User: The target is bacterial 6-carboxy-5,6,7,8-tetrahydropterin synthase.

Target sequence: MWIISKEFRFDAAHKLPHHDGKCQRLHGHSFVGKVSIKSDSLKSEGSQVGMVLDYGIIKKYLEPMRDRYLDHHYLNESTGLENPTSEELARWIFNYLKQDGLEGLYSVEIQETCTSSCIYFGEDEA

Starting nanobody, numbered sequentially like the target: EVQLVESGGGLVQPGGSLRLSCAASGFTISYYAMAWFRQAPGKEREGVSGIKDYIDKTYYADSVKGRFTISSDNAKNTVYLQMNSLRPEDTAVYYCARERFFPRSVLKPEDFDYWGKGTLVTVSS

Modelled complex:
Amino acid sequence: MWIISKEFRFDAAHKLPHHDGKCQRLHGHSFVGKVSIKSDSLKSEGSQVGMVLDYGIIKKYLEPMRDRYLDHHYLNESTGLENPTSEELARWIFNYLKQDGLEGLYSVEIQETCTSSCIYFGEDEA
Amino acid sequence: EVQLVESGGGLVQPGGSLRLSCAASGFTISYYAMAWFRQAPGKEREGVSGIKDYIDKTYYADSVKGRFTISSDNAKNTVYLQMNSLRPEDTAVYYCARERFFPRSVLKPEDFDYWGKGTLVTVSS
């Protein structure tokens, strides 16, 4: 079994309206995201032989989403999340990439600070 | 302002070819799923072909596979539909469309939020 990961970064603002502290107000972060792909096998032919998935392919899924919704955006509006915590962002990004068809998507991790992170593994689906 | 302008429709004989164009403005097509739909008189609008250029994926309805080819030109911000081996049943108004906020499919009209005005294709003797 293999797990491969690709990091991406975005600078965004958000409000957490239910927070009891200063996070209720508009504030910004430099977020680090990490997408992980899992496979029990490697590609057996073609340009990806010996790989789980080409990192360049993962990048092609990430960049439009990052640019359209995340980087330099106000997340409450751009994602439609009322309360965009790291947990809600990780789930939103996972669901977006899964719906867009990213093969073998295993998890999305969001670091809002350098000392803490949230990892979402998805839910069982039909 | 988001705009989609279709062109290239017309009258063609069975077995002929046409190339439809969809010029987009107000957004960058390479970040969205784009699609062609068609509607014949008295019928519901149906998906014809879709493209997610950013991941090099194309989609076709079974009725047009092998005859139609969707493509894009990002420098011109334009989507194309090359229609070959046209049949009378291909007669319809063809619409260009852009995916909505959180797409689920490229061939279902409820997943698209911006539409062109359409271009008529008539296939008859």
């Amino acid at each position: 079994m293999w797990i491969i990961s690709k990091e991406f970064r975005f600078d965004a603002a958000h409000k957490l309206p239910h927070h009891d502290g200063k996070c209720q107000r508009l504030h910004g972060h430099s977020f680090v995201g990490k997408v992980s792909i899992k496979s029990d096998s490697l590609k057996s032919e073609g340009s990806q032989v010996g790989m789980v998935l080409d990192y360049g392919i993962i990048k092609k899924y990430l960049e439009p989403m990052r640019d359209r919704y995340l980087d330099h955006h106000y997340l409450n509006e751009s994602t439609g999340l009322e309360n965009p915590t790291s947990e809600e962002l990780a789930r939103w990004i996972f669901n977006y990439l899964k719906q867009d068809g990213l093969e073998g998507l295993y998890s999305v991790e969001i670091q809002e600070t350098c000392t803490s992170s949230c990892i979402y593994f998805g839910e069982d689906e039909a | 302002e988001v705009q989609l302008v279709e062109s290239g429709g017309g009258l063609v004989q069975p077995g002929g070819s046409l190339r439809l164009s969809c010029a987009a403005s107000g957004f960058t097509i390479s970040y969205y799923a784009m699609a062609w739909f068609r509607q014949a008189p008295g019928k519901e609008r149906e998906g014809v072909s879709g493209i997610k250029d950013y991941i090099d994926k194309t989609y076709y309805a079974d009725s047009v596979k092998g005859r139609f080819t969707i493509s894009s030109d990002n420098a011109k911000n334009t989507v194309y539909l090359q229609m070959n081996s046209l049949r009378p049943e291909d007669t319809a108004v063809y619409y260009c469309a852009r995916e909505r906020f959180f797409p689920r499919s490229v061939l279902k009209p409820e997943d698209f939020d911006y539409w062109g005005k359409g271009t008529l294709v008539t296939v008859s003797s």

Advisor: All structures here are modeled, so every effect on binding is a prediction rather than a measurement.

User: What do Tyr31→Trp, Tyr54→Phe and Arg104→Lys do together in the binder?

Advisor: Tyr31 in CDR1 touches target Pro64 and hydrogen-bonds to Asp67 and, through backbone, Arg68. Tyr54 in CDR2 lies against target Pro64 and Asp100, hydrogen-bonding to the latter, while Arg104 in CDR3 grazes target Gln99. The predicted effect is strongly negative, with no reliable pose. Losing both tyrosine hydroxyls may matter, but the substitutions cannot be separated.

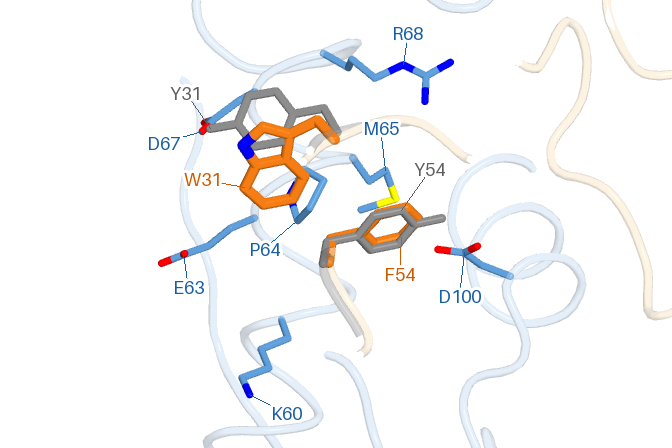
Tyr31→Trp and Tyr54→Phe, overlaid on the earlier pose near target Pro64, Asp67 and Asp100, with old side chains gray, new ones orange and target residues blue. The close-ups each come from a single predicted structure, whose polar contacts are dashed; a bond that most other predictions lack is treated as absent in the text.

User: And Lys52→Asn, Tyr54→Trp and Arg104→Glu?

Advisor: Lys52 in CDR2 forms a salt bridge and a backbone hydrogen bond with target Asp100, which Tyr54 also holds. This design scores far below the start and finds no convincing placement, possibly because both partners of that aspartate change.

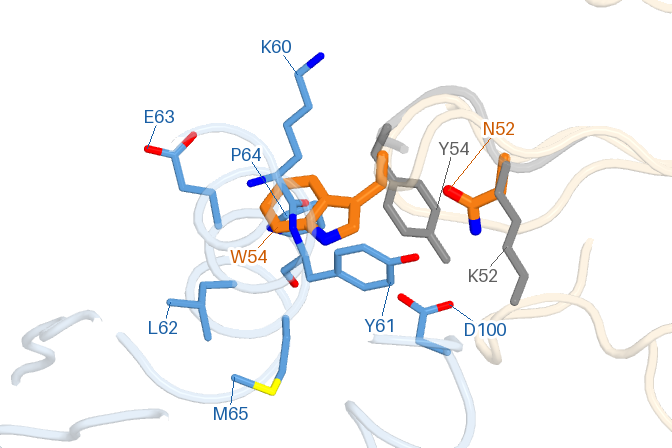
Lys52→Asn and Tyr54→Trp, overlaid on the earlier pose near target Pro64 and Asp100.

User: What about Tyr32→Asn?

Advisor: This CDR1 tyrosine rests against target Arg68. The result is a predicted loss, with an uncertain pose. Asparagine probably lacks the broad face that suits an arginine.

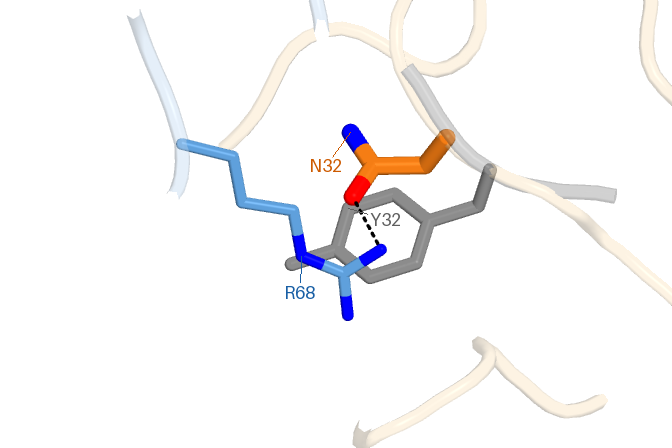
Tyr32→Asn beside target Arg68.

User: How does Tyr54→Asp fare?

Advisor: It replaces the ring contacting target Pro64 and Asp100, and a much weaker binder is expected. No dependable pose emerges. Aspartate likely sacrifices the packing and repels target Asp100.

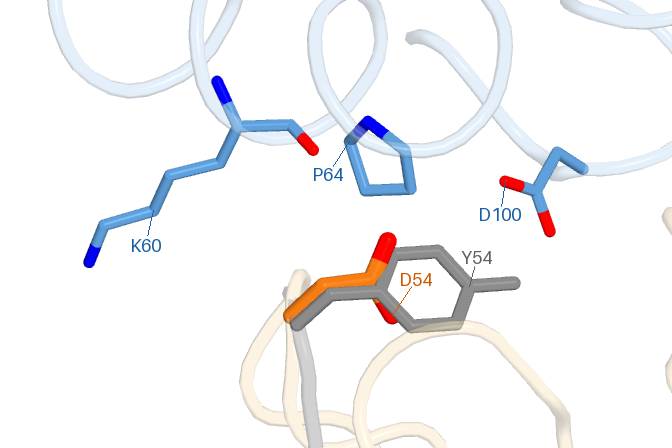
Tyr54→Asp, overlaid on the earlier pose near target Lys60, Pro64 and Asp100.

User: What happens with Glu99→Asp?

Advisor: Glu99 in CDR3 makes a salt bridge with target Arg68. The predicted effect is positive, and this becomes the working design. The bridge persists, so the contacts don't explain the gain, though a shorter acid may hold it with less flexibility.

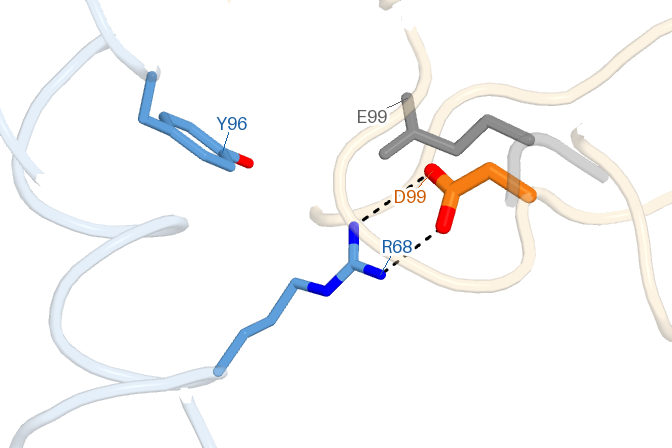
Glu99→Asp near target Arg68 and Tyr96.

User: Suppose we add Tyr32→Ile, Tyr54→Phe and Arg104→Lys?

Advisor: The tyrosines touch target Arg68, Pro64 and Asp100, and Arg104 now lies against target Gln99. The predicted loss is large, with no trustworthy pose. Removing one ring and the other's hydroxyl could both contribute.

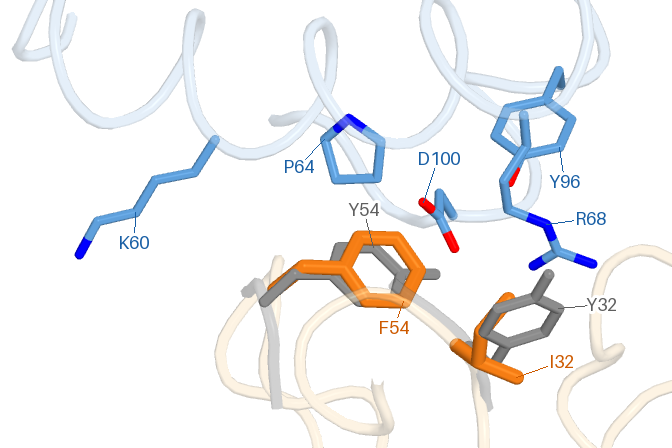
Tyr32→Ile and Tyr54→Phe, overlaid on the earlier pose near target Pro64, Arg68 and Asp100.

User: What does Phe101→Gly do?

Advisor: This CDR3 ring sits against target Tyr69, Ser78 and Thr79. The variant scores above the working design and replaces it. Glycine only brushes target Arg68 and Tyr69, but binder Pro103 gains packing on target Tyr96 and Asp100. Removing the ring may let the loop settle more closely.

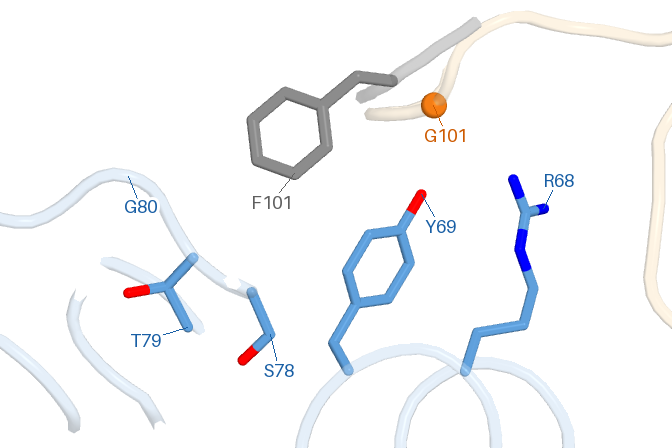
Phe101→Gly near target Arg68, Tyr69, Ser78 and Thr79.

User: And Lys57→Met?

Advisor: Lys57 in CDR2 hydrogen-bonds to target Tyr61. Predicted binding is essentially unchanged, so lysine stays. Methionine hardly reaches that tyrosine, suggesting the bond contributes little.

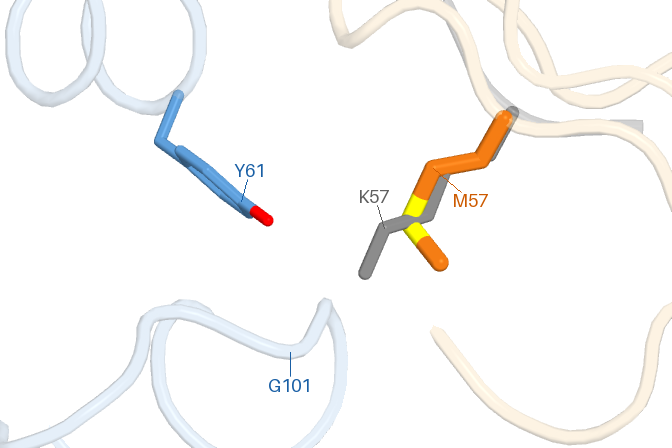
Lys57→Met near target Tyr61 and Gly101.

User: How about Tyr32→Trp?

Advisor: This swaps the ring against target Arg68 for a larger one, and the predicted effect is negative. Tryptophan still packs there, so contacts alone give no explanation. Given the asparagine result, tyrosine's particular size and shape may fit best.

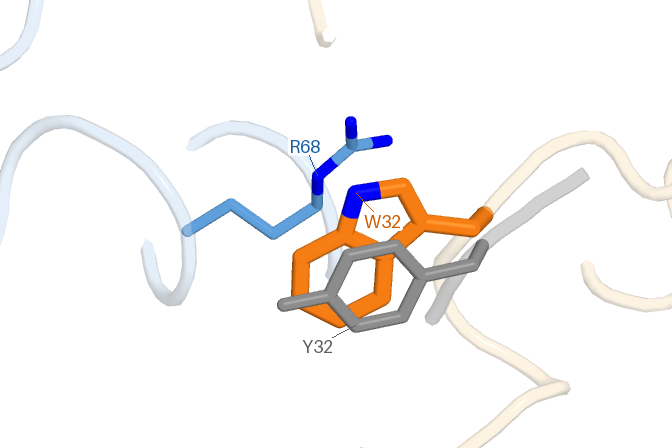
Tyr32→Trp beside target Arg68.

User: What comes of Tyr54→Arg?

Advisor: Tyr54 still contacts target Pro64 and Asp100. The design scores far below the working design, without a credible pose. Since both charges do badly here, the site probably needs a ring with a hydrogen-bond donor more than a charge.

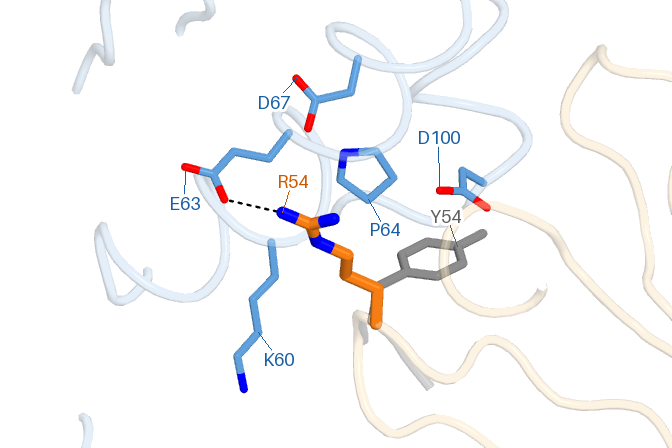
Tyr54→Arg near target Pro64, Asp67 and Asp100.

User: And Ile55→Leu?

Advisor: Ile55 in CDR2 nestles against target Lys60 and Tyr61. The predicted effect is neutral, and isoleucine remains. Leucine keeps both contacts, so either hydrophobic shape seems to serve.

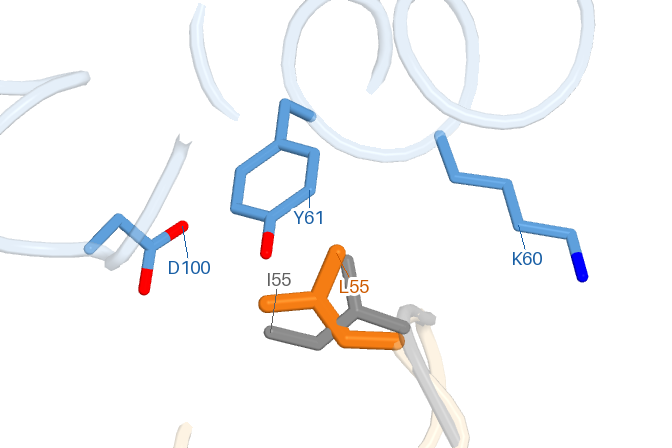
Ile55→Leu near target Lys60, Tyr61 and Asp100.

User: What about Lys52→Arg, Tyr54→Arg and Phe112→Tyr?

Advisor: Lys52 and Tyr54 both engage target Asp100, while Phe112 in CDR3 has no lasting target contact. This is expected to be a much weaker binder, and its placement is unresolved. Tyr54→Arg alone gives a large predicted loss, so little can be inferred about the others.

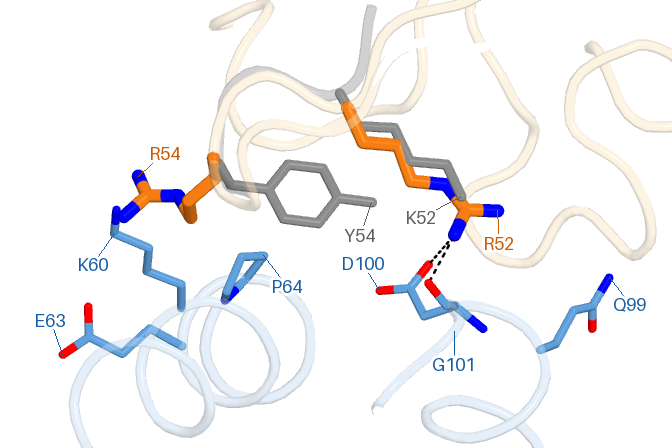
Lys52→Arg and Tyr54→Arg near target Pro64 and Asp100.

User: How do Lys57→Tyr, Gly101→Phe and Phe102→Asp fare?

Advisor: Lys57 bonds to target Tyr61, and Gly101 skims target Arg68 and Tyr69. Phe102 in CDR3 packs among target Trp92, Asn95, Tyr96 and Gln99, with a backbone hydrogen bond to Tyr69. There is a large predicted loss and no reliable pose. Putting a charge into that aromatic patch is a plausible cause, though the design also reverses the favorable glycine substitution.

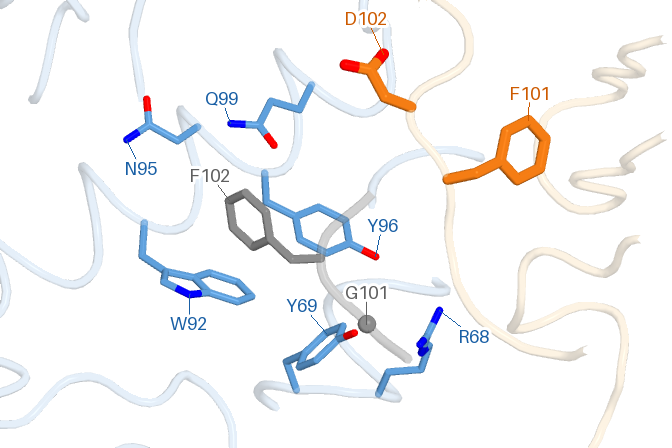
Gly101→Phe and Phe102→Asp, overlaid on the earlier pose near target Tyr69, Trp92 and Tyr96.

User: What does Asp56→Glu do?

Advisor: Asp56 in CDR2 pairs with target Lys60. The variant scores level with the working design, which stands. Glutamate preserves the salt bridge, probably because the flexible lysine accommodates either length.

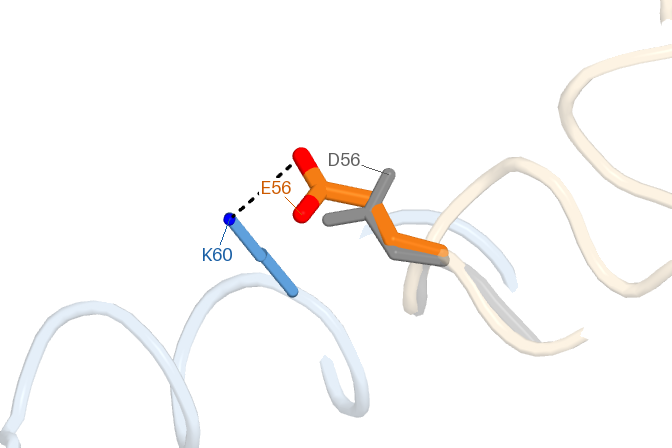
Asp56→Glu beside target Lys60.

User: And Arg100→Lys, Arg104→Leu and Phe112→Tyr?

Advisor: None of these CDR3 residues touches the target consistently in the working design. Together they give a predicted gain and are carried forward. Lys100 grazes target Arg68, Leu104 makes a backbone hydrogen bond with target Gln99, and Tyr112 still has no steady contact.

CDR2 contacts shift too. Binder Ile55 trades target Lys60 for Asp100, and binder Lys57 trades target Tyr61 for the backbone of Asp100. Binder Pro103 loses target Tyr96. A resettled interface may explain the gain, but no single substitution can take the credit.

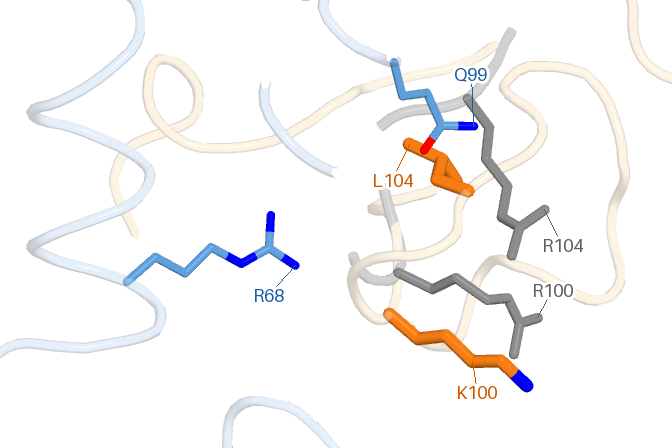
Arg100→Lys and Arg104→Leu near target Arg68 and Gln99.

User: What about Ser105→Asn?

Advisor: Ser105 in CDR3 has no persistent target contact. Predicted binding hardly changes, so serine stays. Asparagine makes no steady contact either, which likely explains the indifference.

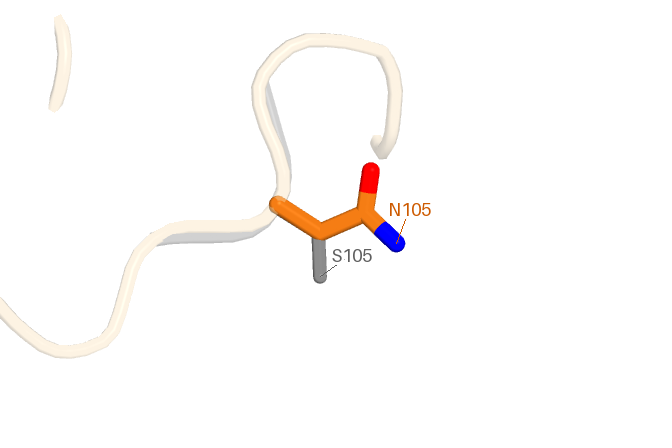
Ser105→Asn, with no target residue close enough to draw.

User: How does Lys57→Glu fare?

Advisor: Lys57 now hydrogen-bonds to the backbone of target Asp100. A weaker binder is expected, so the working design stands. Glutamate loses that bond and only brushes target Tyr61, while binder Ile55 regains target Lys60. Neutral methionine is tolerated in an earlier design, so a negative charge near target Asp100 may be the problem.

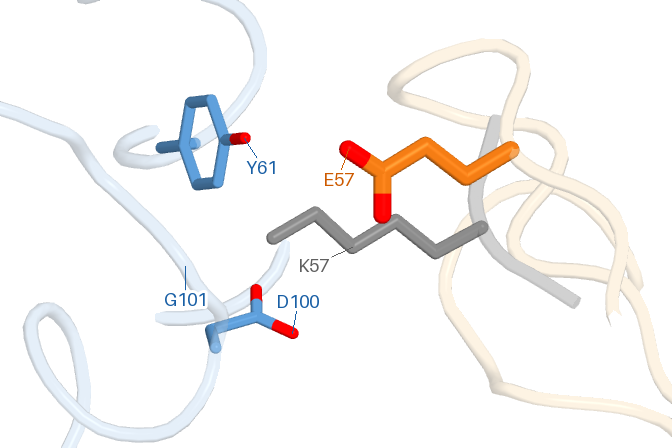
Lys57→Glu near target Tyr61, Asp100 and Gly101.

User: Which design is best overall?

Advisor: The one carrying Glu99→Asp, Arg100→Lys, Phe101→Gly, Arg104→Leu and Phe112→Tyr, all in CDR3. It is expected to be a much stronger binder than the start, although confidence in its modeled interface is moderate.

Its sequence: EVQLVESGGGLVQPGGSLRLSCAASGFTISYYAMAWFRQAPGKEREGVSGIKDYIDKTYYADSVKGRFTISSDNAKNTVYLQMNSLRPEDTAVYYCARDKGFPLSVLKPEDYDYWGKGTLVTVSS

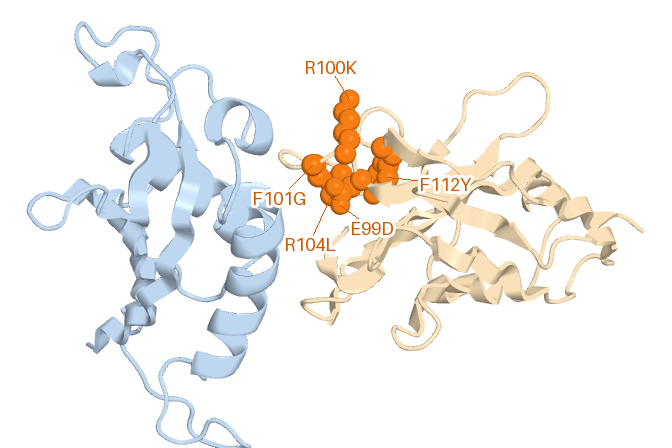
The final complex, with the target pale blue, the binder pale orange and side chains that differ from the start as orange spheres.

User: What does this target want from a binder?

Advisor: The predictions favor a grip on a mostly helical surface, centered on target Asp100 and Arg68. Binder Tyr54 packs on target Pro64 and Asp100 and hydrogen-bonds to Tyr96 and Asp100, supported by the binder's lysines at 52 and 57. Target Arg68 is best met by binder Tyr32 and a short acid at 99, with binder Tyr31 bonding to target Asp67 alongside.

They also favor glycine at binder position 101, beside Phe102, whose ring covers the patch around target Trp92 and Tyr96. Lys100, Leu104 and Tyr112 in the binder are supported only as a group. Binder position 55 accepts either isoleucine or leucine, 56 either acid, and 105 serine or asparagine.

The predictions argue against a charge at binder position 54, an acid at 57, asparagine or tryptophan at 32, and phenylalanine at 101. Other replacements of binder Tyr54, and those of Tyr31, Lys52 and Phe102, also look risky, though that evidence comes only from combined substitutions.